Mutations in a nanobody designed against a Nonomuraea signal transduction histidine kinase

Target sequence: MRGGRSLAETLGEDLDEWSARTGITVETWALPDHDVPPRLADGIRRALREALANVERFSRPRVVSVAITVSPSGLRMTVADDGEGTGWELAGLRAVFAELGGRVSANHLPGQGTTLTGVVARAR

Starting nanobody (the binder), numbered sequentially rather than by an antibody scheme: QVQLVESGGGLVQAGGSLRLSCAASGFTGPPPQVAWYRQAPGKEREWVAAIFVIFGSTKYADSVKGRFTISRDNAKNTVYLQMNSLKPEDTAVYYCYVFDVDEYWGQGTQVTVSA

Computed backbone of the complex, before any changes:
């Protein structure tokens, strides 16, 4: 049976539910345009959850922008917000990306917001 | 191999203009954030402007809003900082910066604004 949602639909629903609960606007710029192996799909969802938790807890923005792509060169996740808060806690995100064989980091621009970028090279 | 090469610095009188360029190579796909920082003698490096390529947005430090413009070439390998109405306070070494999981810095280009 080919029931269920694509990865993109699943991530979109996760974003919509988070946005509705928090009142934070999500601008979605890219989501994966094809399904991926279950371990990678699960890792992407967990990473997104951890990133959004940081946005909610530490940044308190009006808007967060999300782009998640998977290509032959790998996974790339970018989450950027317009919040003034700092002090993101990356341990959970680092753990998820380490399980996927990748890396993640965040950078804050004073008065402009925080940008998280994570990559996994040659993701299956 | 990531490489950042700045150019366009120089000496200019107050009220003048300069255009800085940052040529970037070695990235796999568009980096999420490209920025300019500057460091004046005896001061800490400070952020000046950023462009978020994926989101198509630009941001500026309050001290340069309305005077400086960050932009990107259609070829996407070069980022510019157009600096208008320059003041002596803008005198600094200007650094190109890319954030893409790691941080990458250019070598810097000197801008000197004389009274």
């Amino acid at each position: 049976m080919r029931g269920g949602r694509s990865l993109a639909e699943t991530l979109g629903e996760d974003l919509d539910e988070w946005s509705a609960r928090t009142g934070i606007t999500v601008e979605t710029w890219a989501l994966p345009d094809h399904d991926v192996p279950p371990r990678l799909a699960d890792g992407i969802r967990r990473a997104l959850r951890e990133a959004l938790a940081n946005v909610e807890r530490f940044s308190r923005p009006r808007v967060v922008s999300v782009a998640i792509t998977v290509s032959p060169s790998g996974l790339r996740m970018t989450v950027a917000d317009d919040g003034e808060g700092t002090g993101w806690e990356l341990a959970g995100l680092r753990a998820v990306f380490a399980e996927l064989g990748g890396r993640v980091s965040a950078n804050h621009l004073p008065g402009q917001g925080t940008t998280l970028t994570g990559v996994v090279a040659r993701a299956r | 191999q990531v490489q950042l090469v700045e150019s366009g610095g120089g000496l200019v009188q107050a009220g003048g203009s300069l255009r800085l360029s940052c040529a970037a190579s070695g990235f796999t796909g568009p980096p999420p954030q490209v920025a300019w920082y500057r460091q004046a003698p005896g001061k800490e490096r400070e952020w000046v402007a950023a462009i978020f390529v994926i989101f198509g947005s630009t941001k500026y430090a309050d001290s340069v809003k309305g005077r400086f413009t960050i932009s990107r070439d259609n070829a996407k390998n070069t980022v510019y900082l157009q600096m208008n109405s320059l003041k002596p306070e803008d005198t600094a070494v200007y650094y190109c910066y890319v954030f893409d999981v790691d941080e990458y810095w250019g070598q810097g280009t000197q801008v000197t604004v004389s009274a």

All structures, and all judgments of whether a mutation helps, harms or preserves binding, are computed rather than measured.

Round 1. The model says I54L+F55Y, in CDR2 of the starting template, weakens the interface. I54 packs on target T78, whereas L54 only grazes T69 and R76. F55 covers target W29, S65, T78 and A80, whereas Y55 keeps W29 and adds only A67. Binder W47 and F52 also leave target L109, suggesting a wider shift. The pair is dropped.

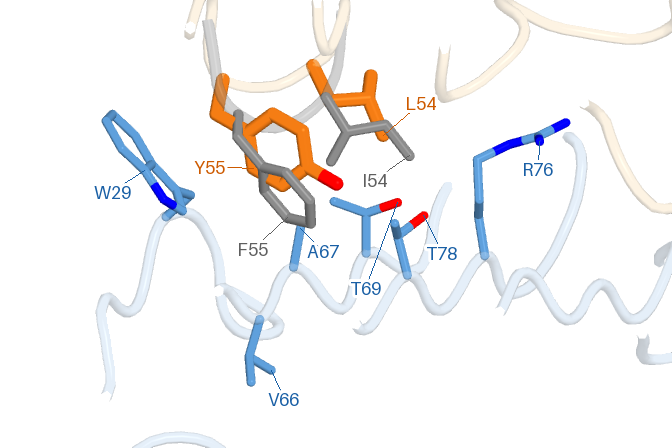
I54L+F55Y near target W29, A67 and T78, with the old binder laid onto the new pose, old side chains gray, new ones orange and target residues blue. Dashes in these pictures mark polar contacts in a single prediction; a bond that most other predictions lack is treated as absent in the text.

Round 2. The F99Y+D100K change in CDR3 seems to hurt badly and is discarded. In the template, F99 lies against target S105, A106, N107 and T115, and D100 forms a salt bridge with R76. The variant has no reliable pose. A lysine facing arginine or a poorly accommodated hydroxyl could each be responsible.

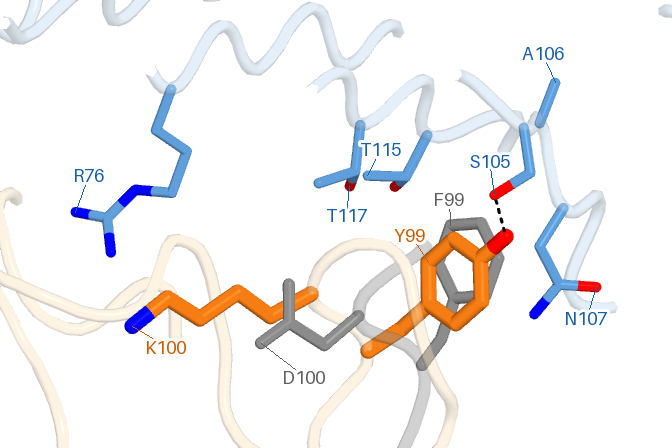
F99Y+D100K with target R76, S105, N107 and T115.

Round 3. Introducing Q33I into CDR1 leaves predicted affinity about the same, and the template stands. Q33 hydrogen-bonds to target N107 and T115 and touches L109, while I33 simply packs on N107 and T115. Nonpolar contact apparently can substitute for these bonds.

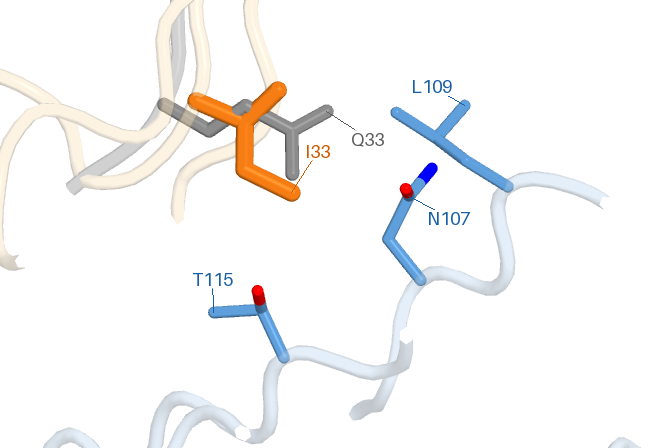
Q33I with target N107, L109 and T115.

Round 4. For K59S in CDR2, predicted affinity shows no real departure from the template. Both residues touch target Q112, and serine adds a hydrogen bond to it. This may be offset by losses elsewhere, including the bond from binder Y60's backbone to Q112. K59 stays.

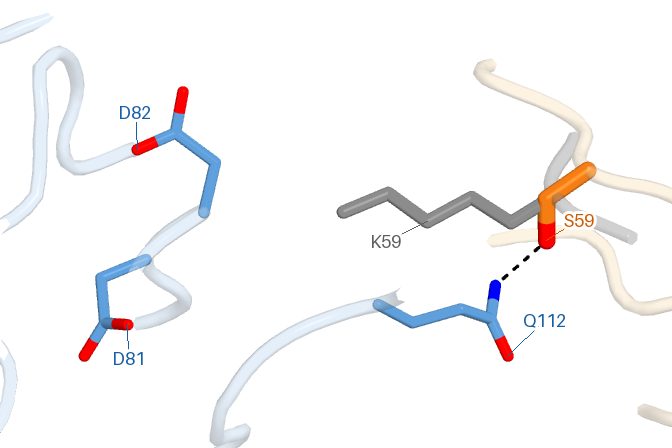
K59S with target D81, D82 and Q112.

Round 5. Compared with the template, the binder carrying V101H in CDR3 shows a loss of predicted affinity. Histidine keeps the backbone hydrogen bond to target S105 and the packing on R103 and V119, but gives up V104, T117 and G118. Binder Q33 also loses its hydrogen bonds. A polar ring probably fits these strands less well than compact valine, which is retained.

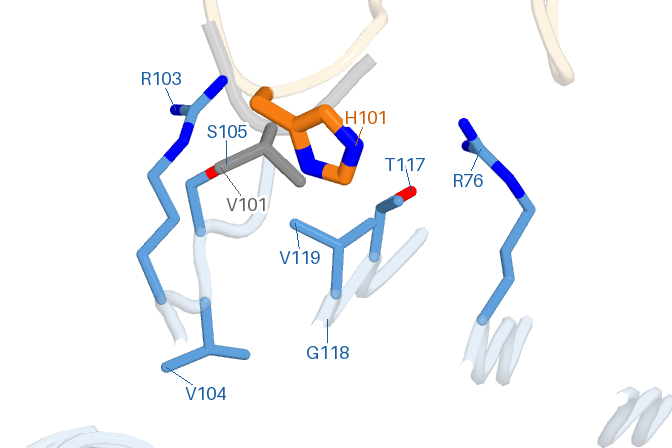
V101H with target R103, V104, S105, T117 and V119.

Round 6. Adding G29Y+D100T should make binding tighter, and the pair enters the template. In CDR1, G29 has no stable contact, while Y29 packs on target R76 and V119. In CDR3, T100 gives up the salt bridge to R76 and only brushes S105 and T117. The new aromatic surface plausibly supplies the gain, though neither mutation is tried alone.

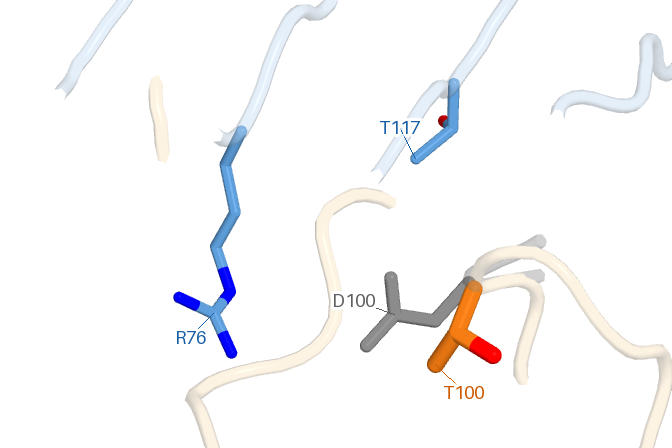
D100T with target R76 and T117.

Round 7. The model says F55L strengthens the interface, and it is carried forward. The CDR2 side chain moves from target W29, S65, T78 and A80 to A80, D81 and D82. Binder I54 now reaches target W29, F52 reaches G113 and P32 reaches T115. The smaller leucine seems to let its neighbors settle closer.

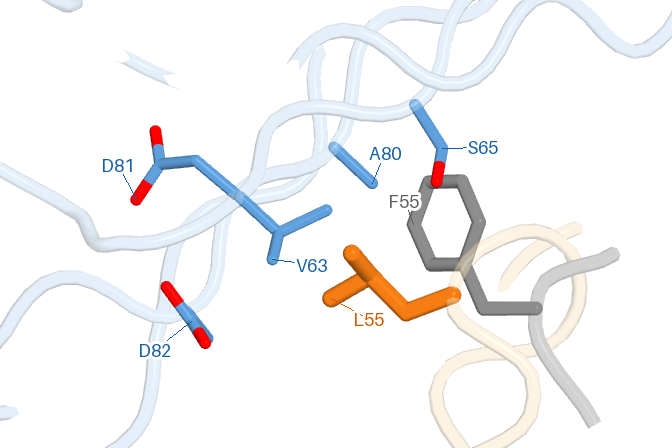
F55L with target S65, A80, D81 and D82, the old binder laid onto the new pose.

Round 8. The Q33L+F52L change seems to hurt severely and is rejected. L33 trades hydrogen bonds to target N107 and T115 for packing on L109. In CDR2, F52 spans target L109, Q112, G113 and T114, whereas L52 scarcely reaches L109 and T115. Since position 33 tolerated isoleucine earlier, loss of the broad ring is the likelier cause.

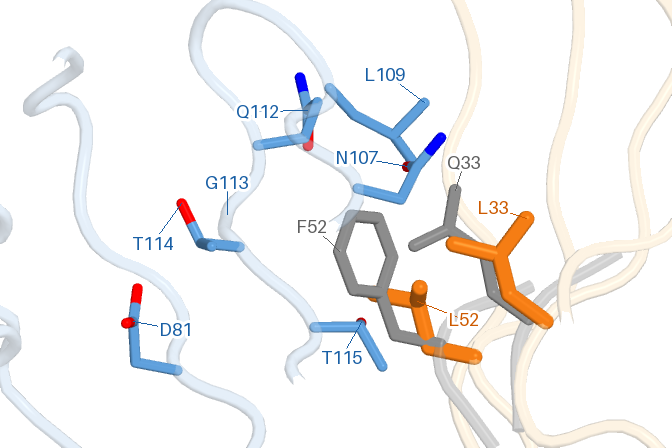
Q33L+F52L with target N107, L109, Q112, G113 and T115.

Round 9. Introducing P32S+I54L raises predicted affinity, and both join the template. In CDR1, proline's packing on target T115 gives way to a serine hydrogen bond with T117. L54 keeps the backbone bond to target W29 and most of isoleucine's packing, gaining A67 but losing A80 and the backbone bond to S65. I54L also appeared in the weaker variant of round 1, so its partner mutation or surroundings evidently matter.

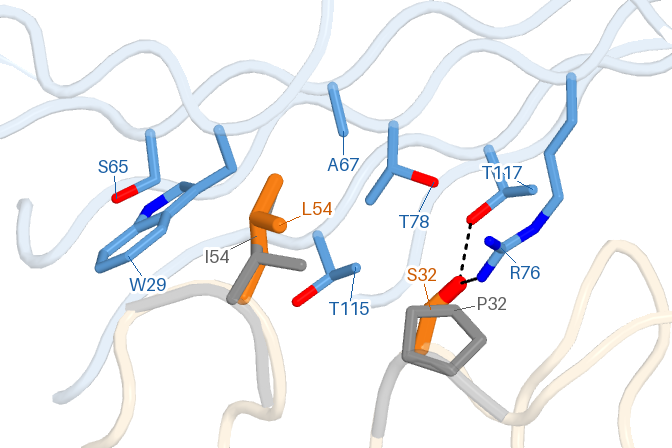
P32S+I54L with target W29, A67, T78, T115 and T117.

Round 10. For L55V+V101L, the prediction is a steep decline from the template, which is kept. V55 abandons target A80, D81 and D82 for W29, and neighboring L54 loses its backbone bond to that tryptophan. L101 reproduces valine's contacts, so the shorter, β-branched residue at 55 is the more visible suspect.

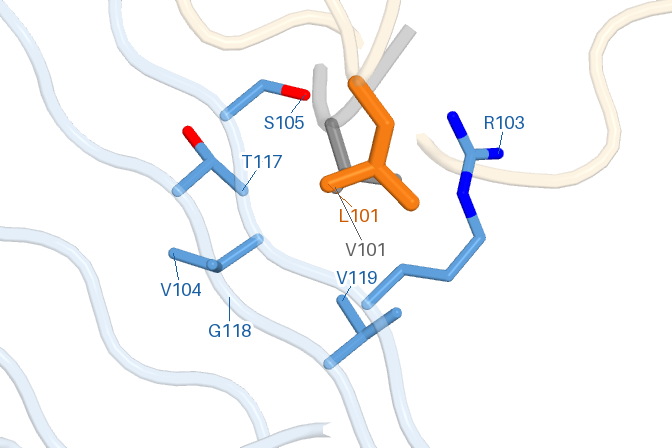
V101L with target R103, V104, S105, T117 and V119.

Round 11. Relative to the template, the binder carrying F99L shows a large loss of predicted affinity. Of phenylalanine's target partners S105, A106, N107 and T115, leucine keeps only T115. Binder Y97 loses its hydrogen bond to N107, although Y37 gains one. A flat ring appears necessary to bridge these two strands, and F99 stays.

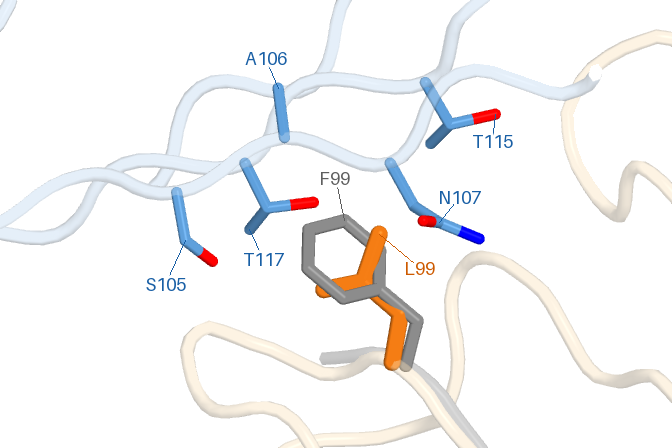
F99L with target S105, A106, N107 and T115.

Round 12. Adding S32Y+L54Q should make binding much weaker, and neither is kept. The template's S32 bonds to target T117, and L54 packs on W29, S65, V66, A67 and T78. No dependable pose emerges for the variant. Crowding at 32 and a polar amide on a largely nonpolar patch are both possible causes.

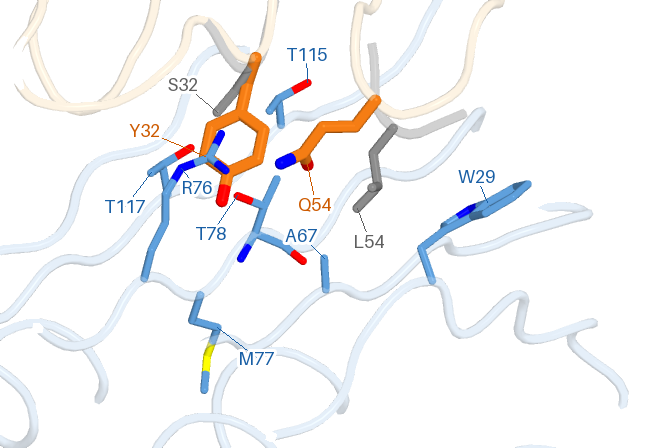
S32Y+L54Q with target W29, A67, T78 and T117, the variant laid onto the earlier design's pose.

Round 13. The model says L54F+D102Y weakens the interface, so the template is unchanged. F54 gains a backbone bond to target S65 and touches R76, but no longer packs on S65 or V66. In CDR3, Y102 merely rests on target R103, where aspartate forms a salt bridge. Either the lost charge pair or the altered packing could account for the decline.

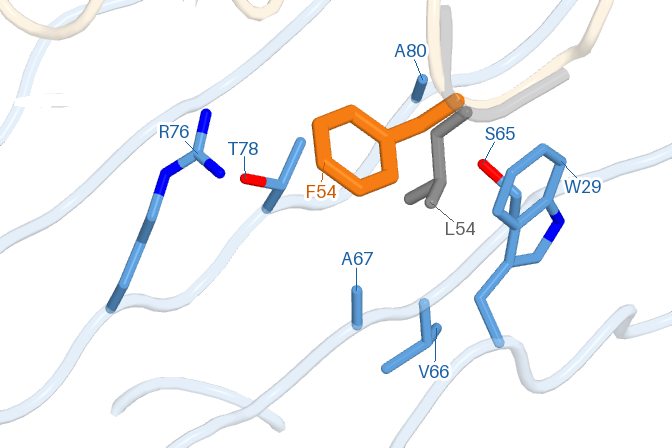
L54F with target W29, S65, V66, A67, R76 and T78.

Round 14. The L54M+F99R change seems to hurt greatly and is set aside. M54 slides from target W29, S65 and V66 toward T69 and R76. R99 hydrogen-bonds to target S105 and touches N107 but leaves A106 and T115. Binder F52 and L55 also shed contacts. Losing the ring at 99 may suffice, as in round 11.

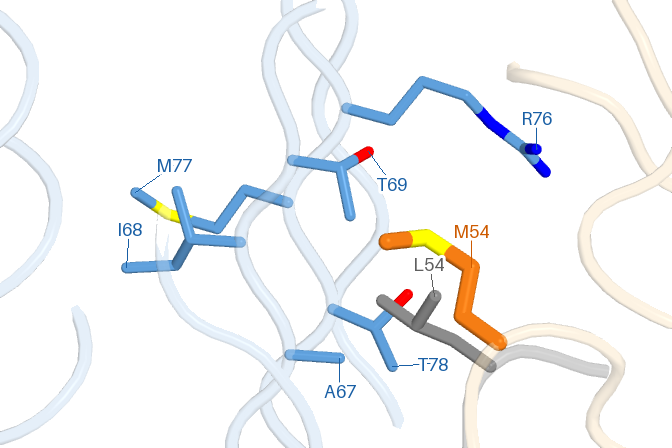
L54M with target A67, T69, R76 and T78, the old binder laid onto the new pose.

Round 15. Introducing P30S+L54F sharply lowers predicted affinity, and the pair is dropped. In CDR1, S30 replaces proline's packing on target R76 with backbone and side-chain hydrogen bonds. F54 again exchanges packing on target S65 and V66 for a backbone bond to S65. The contacts do not explain so large a fall, though proline may help by stiffening the loop.

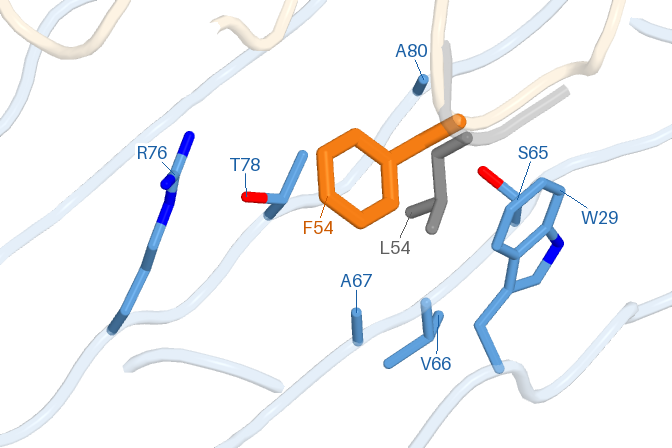
L54F with target W29, S65, A67, T78 and A80.

Round 16. For P31T+L54W, the prediction is a large decline from the template. In CDR1, P31 only skims target R76, and T31 gains a backbone bond to it. W54, however, retains just A67 of leucine's target partners, while binder P30 leaves R76 and F52 leaves Q112 and G113. The indole may be too bulky here, and neither mutation is kept.

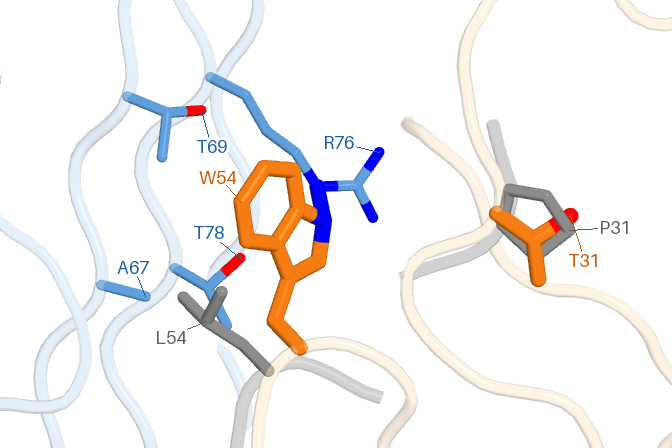
P31T+L54W with target A67, T69, R76 and T78, the old binder laid onto the new pose.

The best design is the round 9 template, carrying G29Y+P32S+I54L+F55L+D100T. It has a confidently modelled interface and is predicted to bind far better than the starting nanobody.

Final sequence: QVQLVESGGGLVQAGGSLRLSCAASGFTYPPSQVAWYRQAPGKEREWVAAIFVLLGSTKYADSVKGRFTISRDNAKNTVYLQMNSLKPEDTAVYYCYVFTVDEYWGQGTQVTVSA

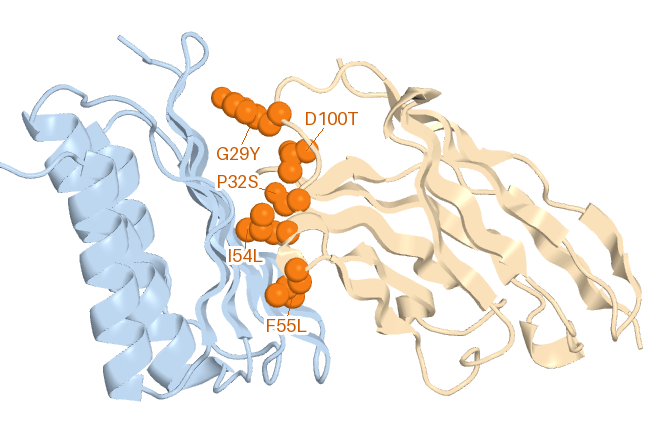
The final complex, with the target pale blue, the binder pale orange and side chains that differ from the start as orange spheres.

Against this target, the predictions favor close packing across its strands. Single mutations give the firmest support: phenylalanine at binder position 99 over target S105–N107 and T115, compact valine at 101 against V104, T117 and V119, and leucine at 55 beside A80–D82. Paired mutations suggest a ring at 52 against target L109, Q112 and G113, and a medium aliphatic residue at 54 against W29, A67 and T78. They also favor tyrosine at 29 near target V119, a small hydrogen-bonding residue at 32 for T117, and an acid at 102 for R103. Binder positions 33 and 59 tolerate at least some change, and the salt bridge from 100 appears dispensable.

The predictions disfavor removing the rings at binder positions 52 and 99, placing histidine at 101, or shortening 55 to valine. Aromatic, polar or long flexible residues at 54 and replacement of the prolines at 30 and 31 also fare poorly, although only in pairs. Extra hydrogen bonds do not reliably compensate for lost packing.